# Side-chain changes in a minibinder against DNA polymerase beta subunit

The target was the DNA polymerase beta subunit from unclassified Mycoplasmatales, or possibly one domain of it.

Target sequence: MNLQLEEKHWKIVHQILSKYPYKFYAYGSRVKGNASKFSDLDLCYREEVPLSTISQIREEFIESNLPFEVELVNWKHMRPRFRELIKEDLTRLD

Starting binder sequence: MTDEELFNRLLAIGLTNRPAIAALVEMVSAARDKIRAGMSEDEREAANRELYRSARENFEPEHHKRVRELLSEQLRAANQ

The predicted pose of the binder on its target:
């Protein structure tokens, strides 16, 4: 998995996301290899996920000990130009 | 970058809560001082969580990512 993320932080991310039956993808600096220690973890999803579930996932990240923010965005709501910029960088988390 | 410059950069993003901007700038200044004095890894992580929490709680969601990016640049520069 090509993701610039310390193992201790990956364990937290995996523990949260693995509770849900949806696929999540990383993009942005942590996939491109130019992230800093505190860069956002940029995630998206392509499936239809209930809004209450998305809110719950976001709250779990906020309550976690991660020292960076996790952004969680619906792929279908991204601007088409932005999707073109990142589509080759998408990295599935598991 | 000076505290005044950071304040003005935060205003330029579109933030309007000037007291919250000033408080955030003070938190960045304190974090820089602690980094230079030799913070532990755990202390650096905790300090960053507090900065990002302040940004999330005090500013509009549309600005959060830009604010975090600017803060990250400032703390990164302090390590050099």
């Amino acid at each position: 998995m090509n993701l610039q993320l310390e193992e201790k932080h990956w364990k937290i991310v995996h523990q949260i996301l693995s509770k849900y039956p949806y696929k999540f993808y990383a993009y942005g600096s942590r996939v491109k290899g130019n992230a800093s220690k505190f860069s956002d973890l940029d995630l998206c999803y392509r499936e239809e996920v209930p809004l209450s579930t998305i809110s719950q996932i976001r709250e779990e990240f906020i309550e976690s000990n991660l020292p960076f923010e996790v952004e969680l965005v619906n792929w279908k709501h991204m601007r088409p130009r932005f999707r073109e910029l990142i589509k080759e960088d998408l990295t599935r988390l598991d | 970058m000076t505290d005044e410059e950071l304040f003005n950069r935060l205003l330029a993003i579109g933030l309007t809560n000037r007291p919250a901007i000033a408080a955030l700038v003070e938190m960045v200044s304190a974090a820089r001082d602690k980094i230079r004095a030799g913070m532990s890894e755990d202390e650096r992580e905790a300090a960053n969580r507090e900065l990002y929490r302040s940004a999330r709680e005090n500013f509009e969601p549309e600005h959060h990512k830009r604010v975090r990016e600017l803060l990250s640049e400032q703390l990164r520069a302090a390590n050099q």

All structures and effects described here were computed, and none was measured in an experiment.

## Trial 1: R49→S

In the starting design, the first baseline, R49 on binder helix 3 lay against the target's loop residues N65, L66 and P67 and hydrogen-bonded to the N65 backbone. With serine there, predicted affinity decreased sharply. The variant could not be placed reliably on the target, but serine is probably too short to reach this loop.

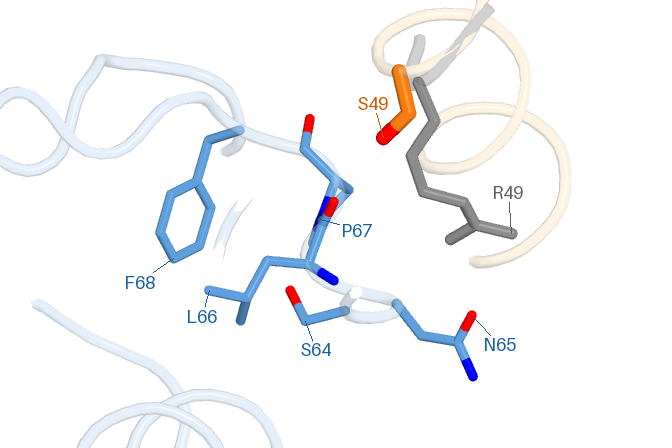
R49→S overlaid on the baseline pose near target N65, L66 and P67, with the old side chain gray, the new one orange and target residues blue. Here and below, any dashes link polar atoms that lie close in one sampled model; the description keeps to bonds found in a majority of the models.

## Trial 2: R44→Y

The binder's R44, also on helix 3, only grazed target F38. Tyrosine brought a large decrease in predicted affinity and left the binding arrangement uncertain. So slight an original contact does not explain the loss, although a rigid ring may have been hard to accommodate.

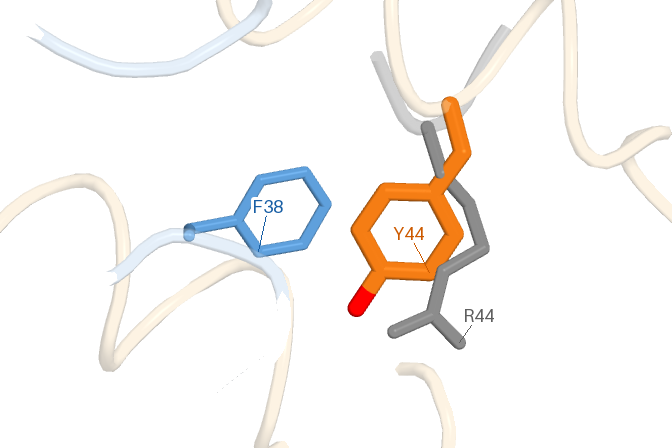
R44→Y beside target F38.

## Trial 3: E45→F/N48→S

On helix 3, E45 formed salt bridges with target K8 and K37, hydrogen-bonded to H9 and rested against K37 and P67, while lying near the like-charged E6. Binder N48 touched target F38 and hydrogen-bonded to the P67 backbone.

Predicted affinity fell steeply with this pair, and no dependable complex emerged. Phenylalanine cannot form salt bridges and serine has less reach than asparagine, so either could have been responsible.

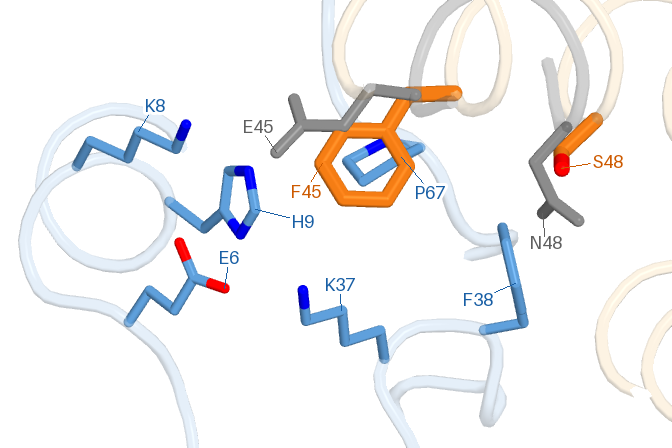
E45→F/N48→S among target E6, K8, H9, K37, F38 and P67.

## Trial 4: E45→H/N48→M

Here histidine replaced the glutamate that bridged target K8 and K37, and methionine replaced the asparagine bonded to the target's P67 backbone. Predicted affinity decreased, though less severely than in trial 3. The new contacts were uncertain, but a mostly neutral histidine may have offered too little in exchange for the salt bridges.

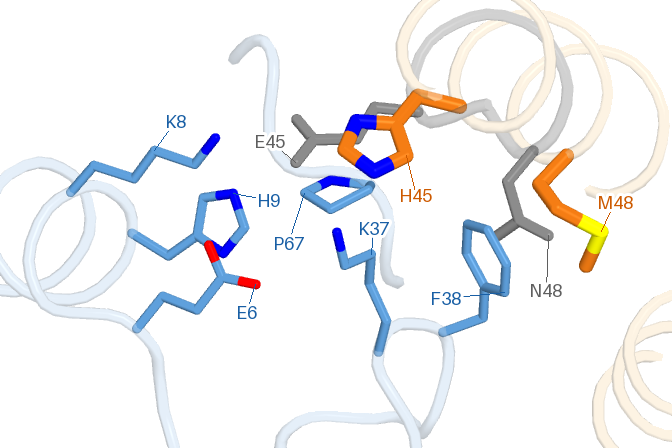
E45→H/N48→M with target E6, K8, H9, K37, F38 and P67.

## Trial 5: R44→Y/E45→Q

Tyrosine again replaced R44 at the edge of target F38, while E45, the partner of target K8 and K37, became glutamine. The result was a large decrease in predicted affinity, with no trustworthy structure. R44→Y had been very costly alone, so the effect of neutralizing E45 could not be separated out.

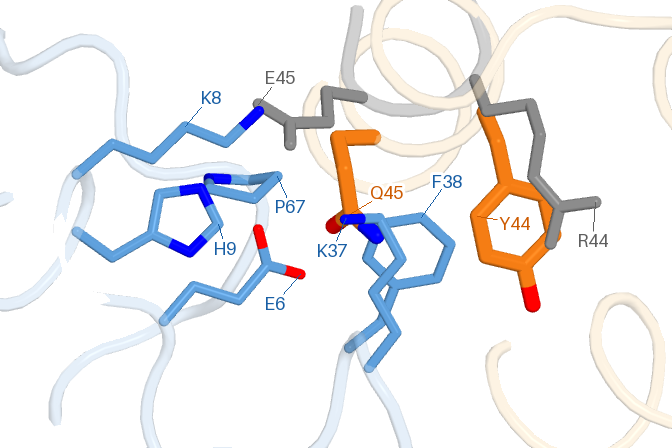
R44→Y/E45→Q overlaid on the baseline pose near target E6, K8, H9, K37, F38 and P67.

## Trial 6: N48→D/K65→R

K65, on binder helix 4, formed salt bridges with target D40 and D42. It became arginine, while N48, beside target F38 and P67, became aspartate. Predicted affinity dropped greatly, and the binder's position was unresolved. Aspartate cannot donate a hydrogen bond to a backbone carbonyl, and arginine keeps lysine's charge but alters its shape. Either difference may have mattered.

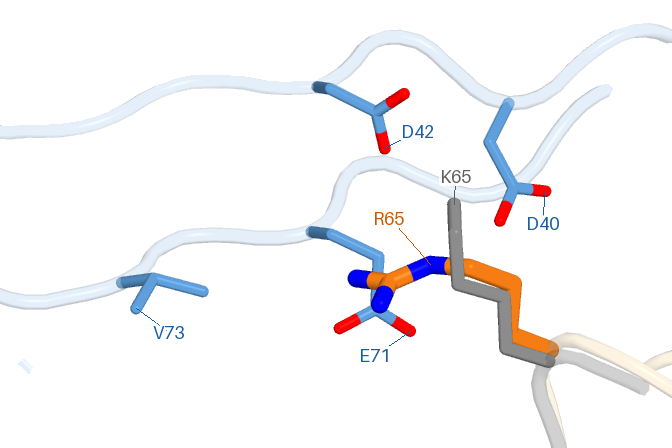
K65→R overlaid on the baseline pose near target D40, D42, E71 and V73.

## Trial 7: Y52→E

Y52, on binder helix 3, leaned on target F68 and E69 and hydrogen-bonded to the F38 backbone. Glutamate caused a steep decrease in predicted affinity. Its contacts could not be established, but it plausibly removed nonpolar cover from F68 while putting a negative charge beside E69.

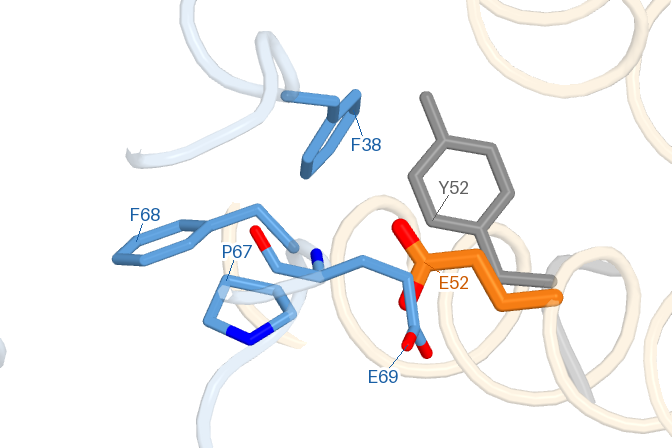
Y52→E overlaid on the baseline pose near target F38, P67, F68 and E69.

## Trial 8: K65→E

This change reversed the charge of the lysine that paired with target D40 and D42. Predicted affinity decreased heavily. Although the model gave no reliable arrangement, the likely cause was that attraction to both aspartates had turned into repulsion.

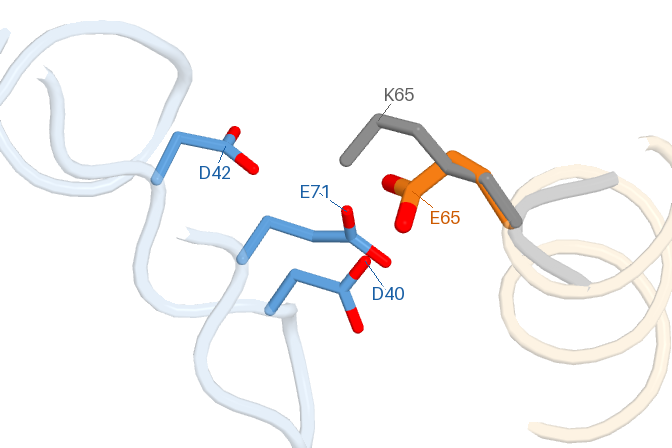
K65→E overlaid on the baseline pose near target D40, D42 and E71.

## Trial 9: E41→I/R68→E

E41, on binder helix 3, formed a salt bridge with target K37 and lay near E6. R68, on helix 4, bridged target D40 and E71 and touched E69. Replacing both sent predicted affinity far down and left the complex ill defined. A glutamate facing acidic residues was a likely cause, though losing the K37 bridge may have contributed.

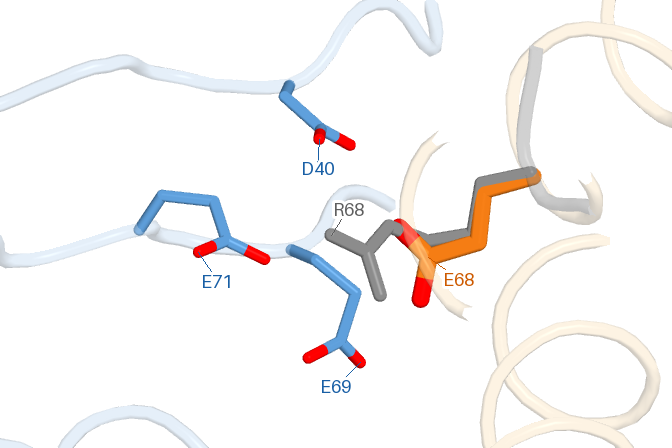
R68→E overlaid on the baseline pose near target D40, E69 and E71.

## Trial 10: Y52→L/R76→D

Leucine replaced the tyrosine that contacted target F38, F68 and E69, and aspartate replaced R76, a helix 4 residue that only brushed target S36. Predicted affinity increased, and this variant became the baseline.

L52 kept the contact with target F68 but gave up the others, and D76 hydrogen-bonded to target S36. Binder E45 no longer rested against target K37. Leucine may have supplied enough nonpolar surface while aspartate added a polar contact, but neither change was tested alone.

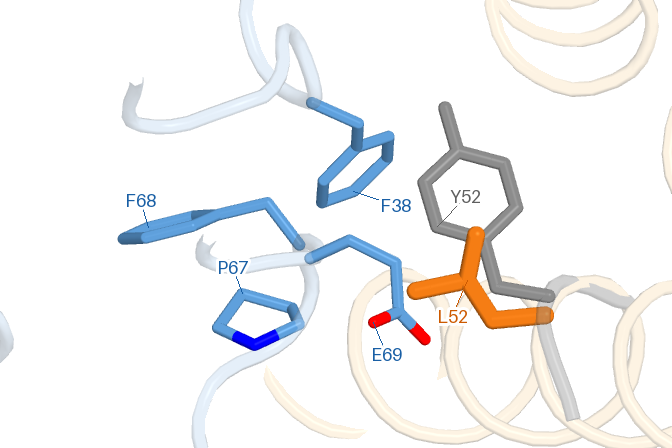
Y52→L beside target F38, P67, F68 and E69.

## Trial 11: R44→W/R68→Y

Aromatic residues replaced two binder arginines, R44 at the fringe of target F38 and R68 between target D40 and E71. Predicted affinity fell far below the new baseline, and no placement was convincing. Tyrosine could not preserve the salt bridges, and tryptophan may have fitted position 44 as poorly as tyrosine seemed to.

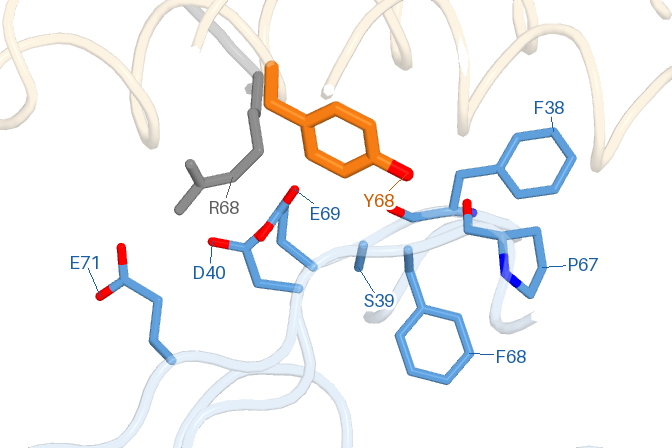
R68→Y overlaid on the baseline pose near target residues including D40, E69 and E71.

## Trial 12: E45→V/N48→F

In this baseline, E45 contacted target K8, H9 and P67, and N48 still met target F38 and the P67 backbone. Making both nonpolar decreased predicted affinity greatly. The new contacts were unclear, but neither side chain could hydrogen-bond, and their shapes presumably did not compensate.

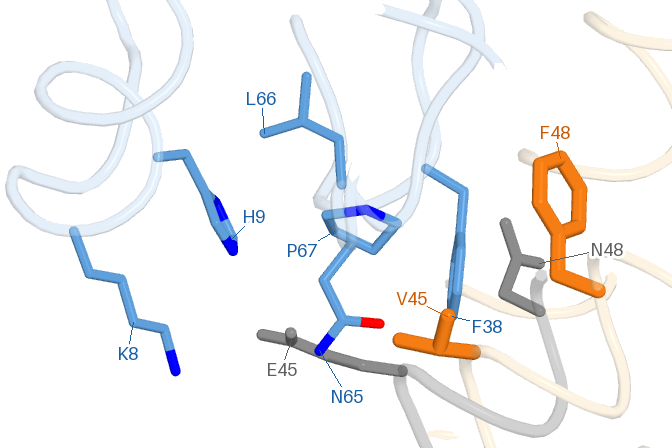
E45→V/N48→F among target K8, H9, F38, N65, L66 and P67.

## Trial 13: L52→V/S72→E

Binder L52 sat against target F68, while S72 on helix 4 lightly touched target S36, F38 and S39. A large decrease in predicted affinity followed their replacement, with no settled binding geometry. Valine may have fallen short of F68, or glutamate may have crowded the loop and brought negative charge toward target D40.

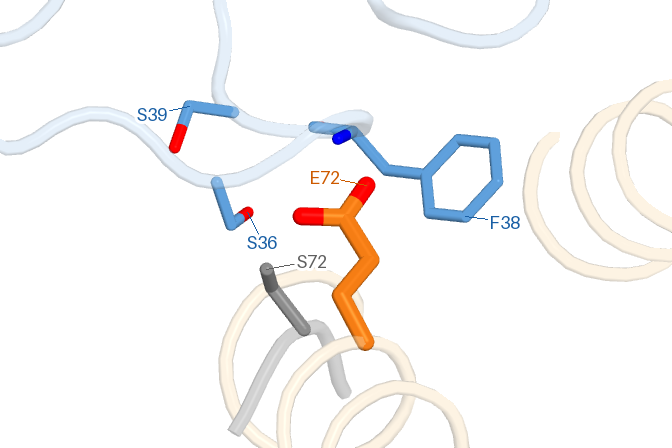
S72→E beside target S36, F38 and S39.

## Trial 14: E45→I

E45, with its salt bridge to target K8 and hydrogen bond to H9, was now changed alone. Predicted affinity decreased sharply, and the binder could not be positioned with confidence. This suggested that relieving the repulsion from target E6 was not enough when a branched, nonpolar side chain replaced those polar contacts.

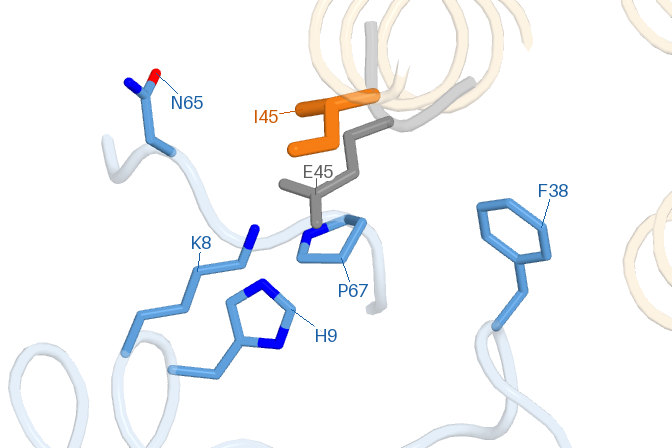
E45→I near target K8, H9, F38, N65 and P67.

## Trial 15: N48→D/R68→Q

These changes altered the binder's hydrogen-bond partner for the target's P67 backbone and its salt-bridge partner for D40 and E71. Predicted affinity dropped a long way, leaving no reliable contacts to inspect. Both changes made the binder more negative near an acidic surface, and both probably removed polar bonds.

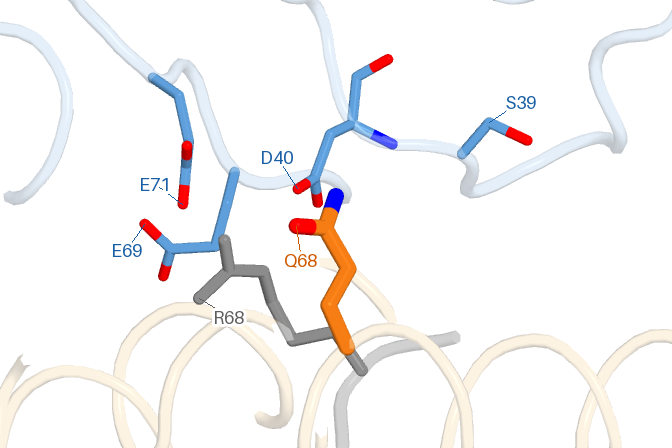
R68→Q overlaid on the baseline pose near target S39, D40, E69 and E71.

## Trial 16: R44→Q

Glutamine replaced the arginine that made only glancing contact with target F38. Predicted affinity increased greatly, and the change joined Y52→L/R76→D in the baseline.

Q44 settled against F38, although binder D76 lost its hydrogen bond to target S36. A modest, flexible side chain may have fitted where the aromatic rings did not, and removing a positive charge near target K37 may also have helped.

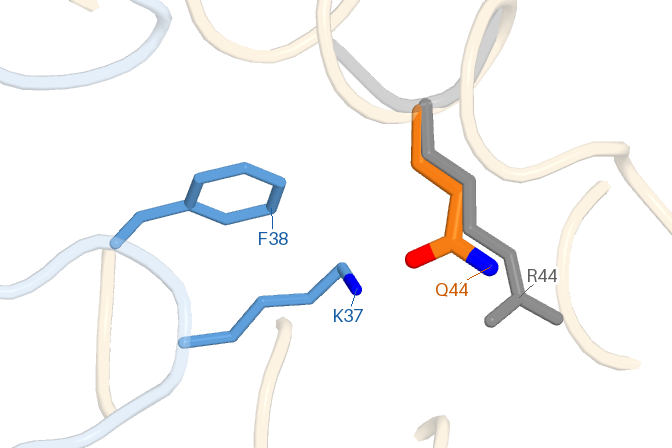
R44→Q beside target K37 and F38.

## Trial 17: E41→W/L52→M

Binder E41 held a salt bridge to target K37, and L52 touched target F68. With tryptophan and methionine in their places, predicted affinity decreased steeply.

W41 lay against K37 without the charge pairing, and M52 reached target P67, F68 and E69. Broader contact was therefore no guarantee of improvement. The lost salt bridge may have outweighed it, though the two effects were not separated.

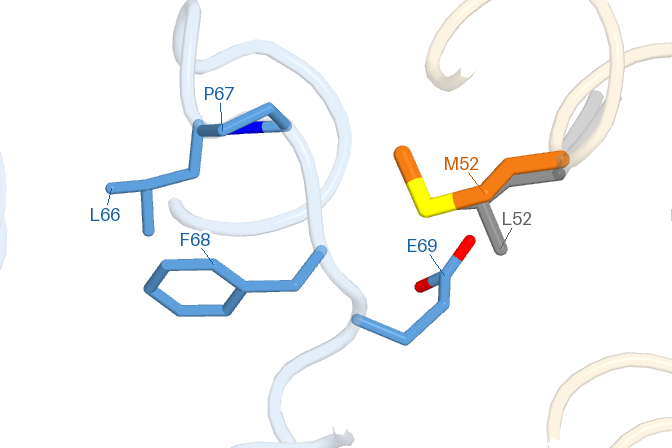
L52→M beside target L66, P67, F68 and E69.

## Trial 18: E45→Y/N48→M

E45 bridged target K8, hydrogen-bonded to H9 and touched F38 and P67, still close to the like-charged E6. Binder N48 contacted target F38 and the P67 backbone. Predicted affinity increased with this pair, and both changes were kept.

Y45 hydrogen-bonded to target E6 and nestled among E6, H9, K37, F38 and P67. M48 retained contact with F38 but lacked the backbone bond. Binder Q44 gained a hydrogen bond to target K37, and D76 regained its bond to target S36.

Tyrosine probably suited this site because its ring covered a broad surface while its hydroxyl made E6 a partner, which phenylalanine could not do. M48 had also appeared in trial 4, pointing toward tyrosine as the difference, but the baselines were not the same.

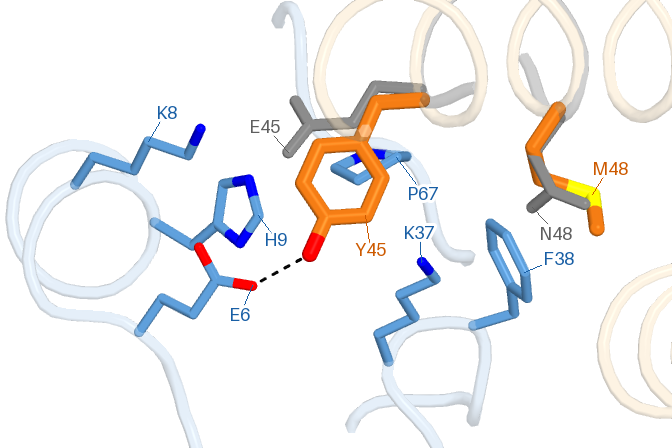
E45→Y/N48→M among target E6, K8, H9, K37, F38 and P67.

## The final design and what the target favors

The best design carried R44→Q/E45→Y/N48→M/Y52→L/R76→D. Its predicted affinity was far above that of the start, and its interface was modelled with confidence.

Final binder sequence: MTDEELFNRLLAIGLTNRPAIAALVEMVSAARDKIRAGMSEDEQYAAMRELLRSARENFEPEHHKRVRELLSEQLDAANQ

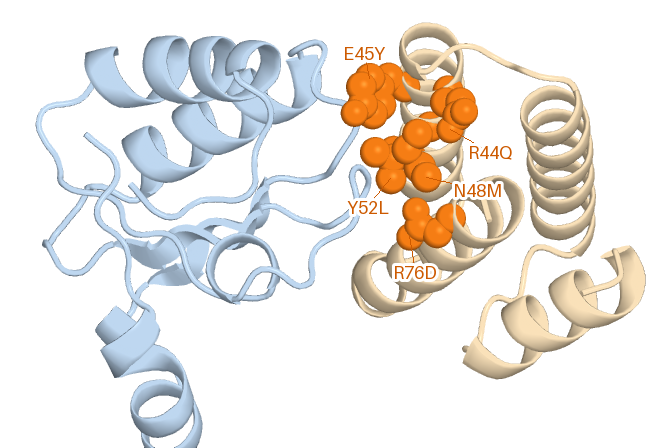
The final complex, with the target pale blue, the binder pale orange and side chains that differ from the start as orange spheres.

On binder helix 4, the predictions favored positive K65 and R68 facing the target's acidic D40, D42 and E71. Farther along, binder L75 met target F38, and D76 hydrogen-bonded to target S36.

On helix 3, they favored a long R49 against the target's N65 to P67 loop and a nonpolar L52 against F68. Around target K37 and F38, the best combination was neutral Q44, hydroxyl-bearing aromatic Y45 and flexible M48. Salt bridges flanked these contacts, joining binder E41, D42 and R56 to target K37, K8 and E69, respectively.

Single changes argued against negative charge at binder position 52 or 65, a short serine at 49, tyrosine at 44 and isoleucine at 45. Paired changes argued less directly against aspartate at 48 and against replacing E41 or R68. Overall, the predictions favored preserving the charge pairs at the acidic patch while fitting uncharged side chains around the target's F38 and F68.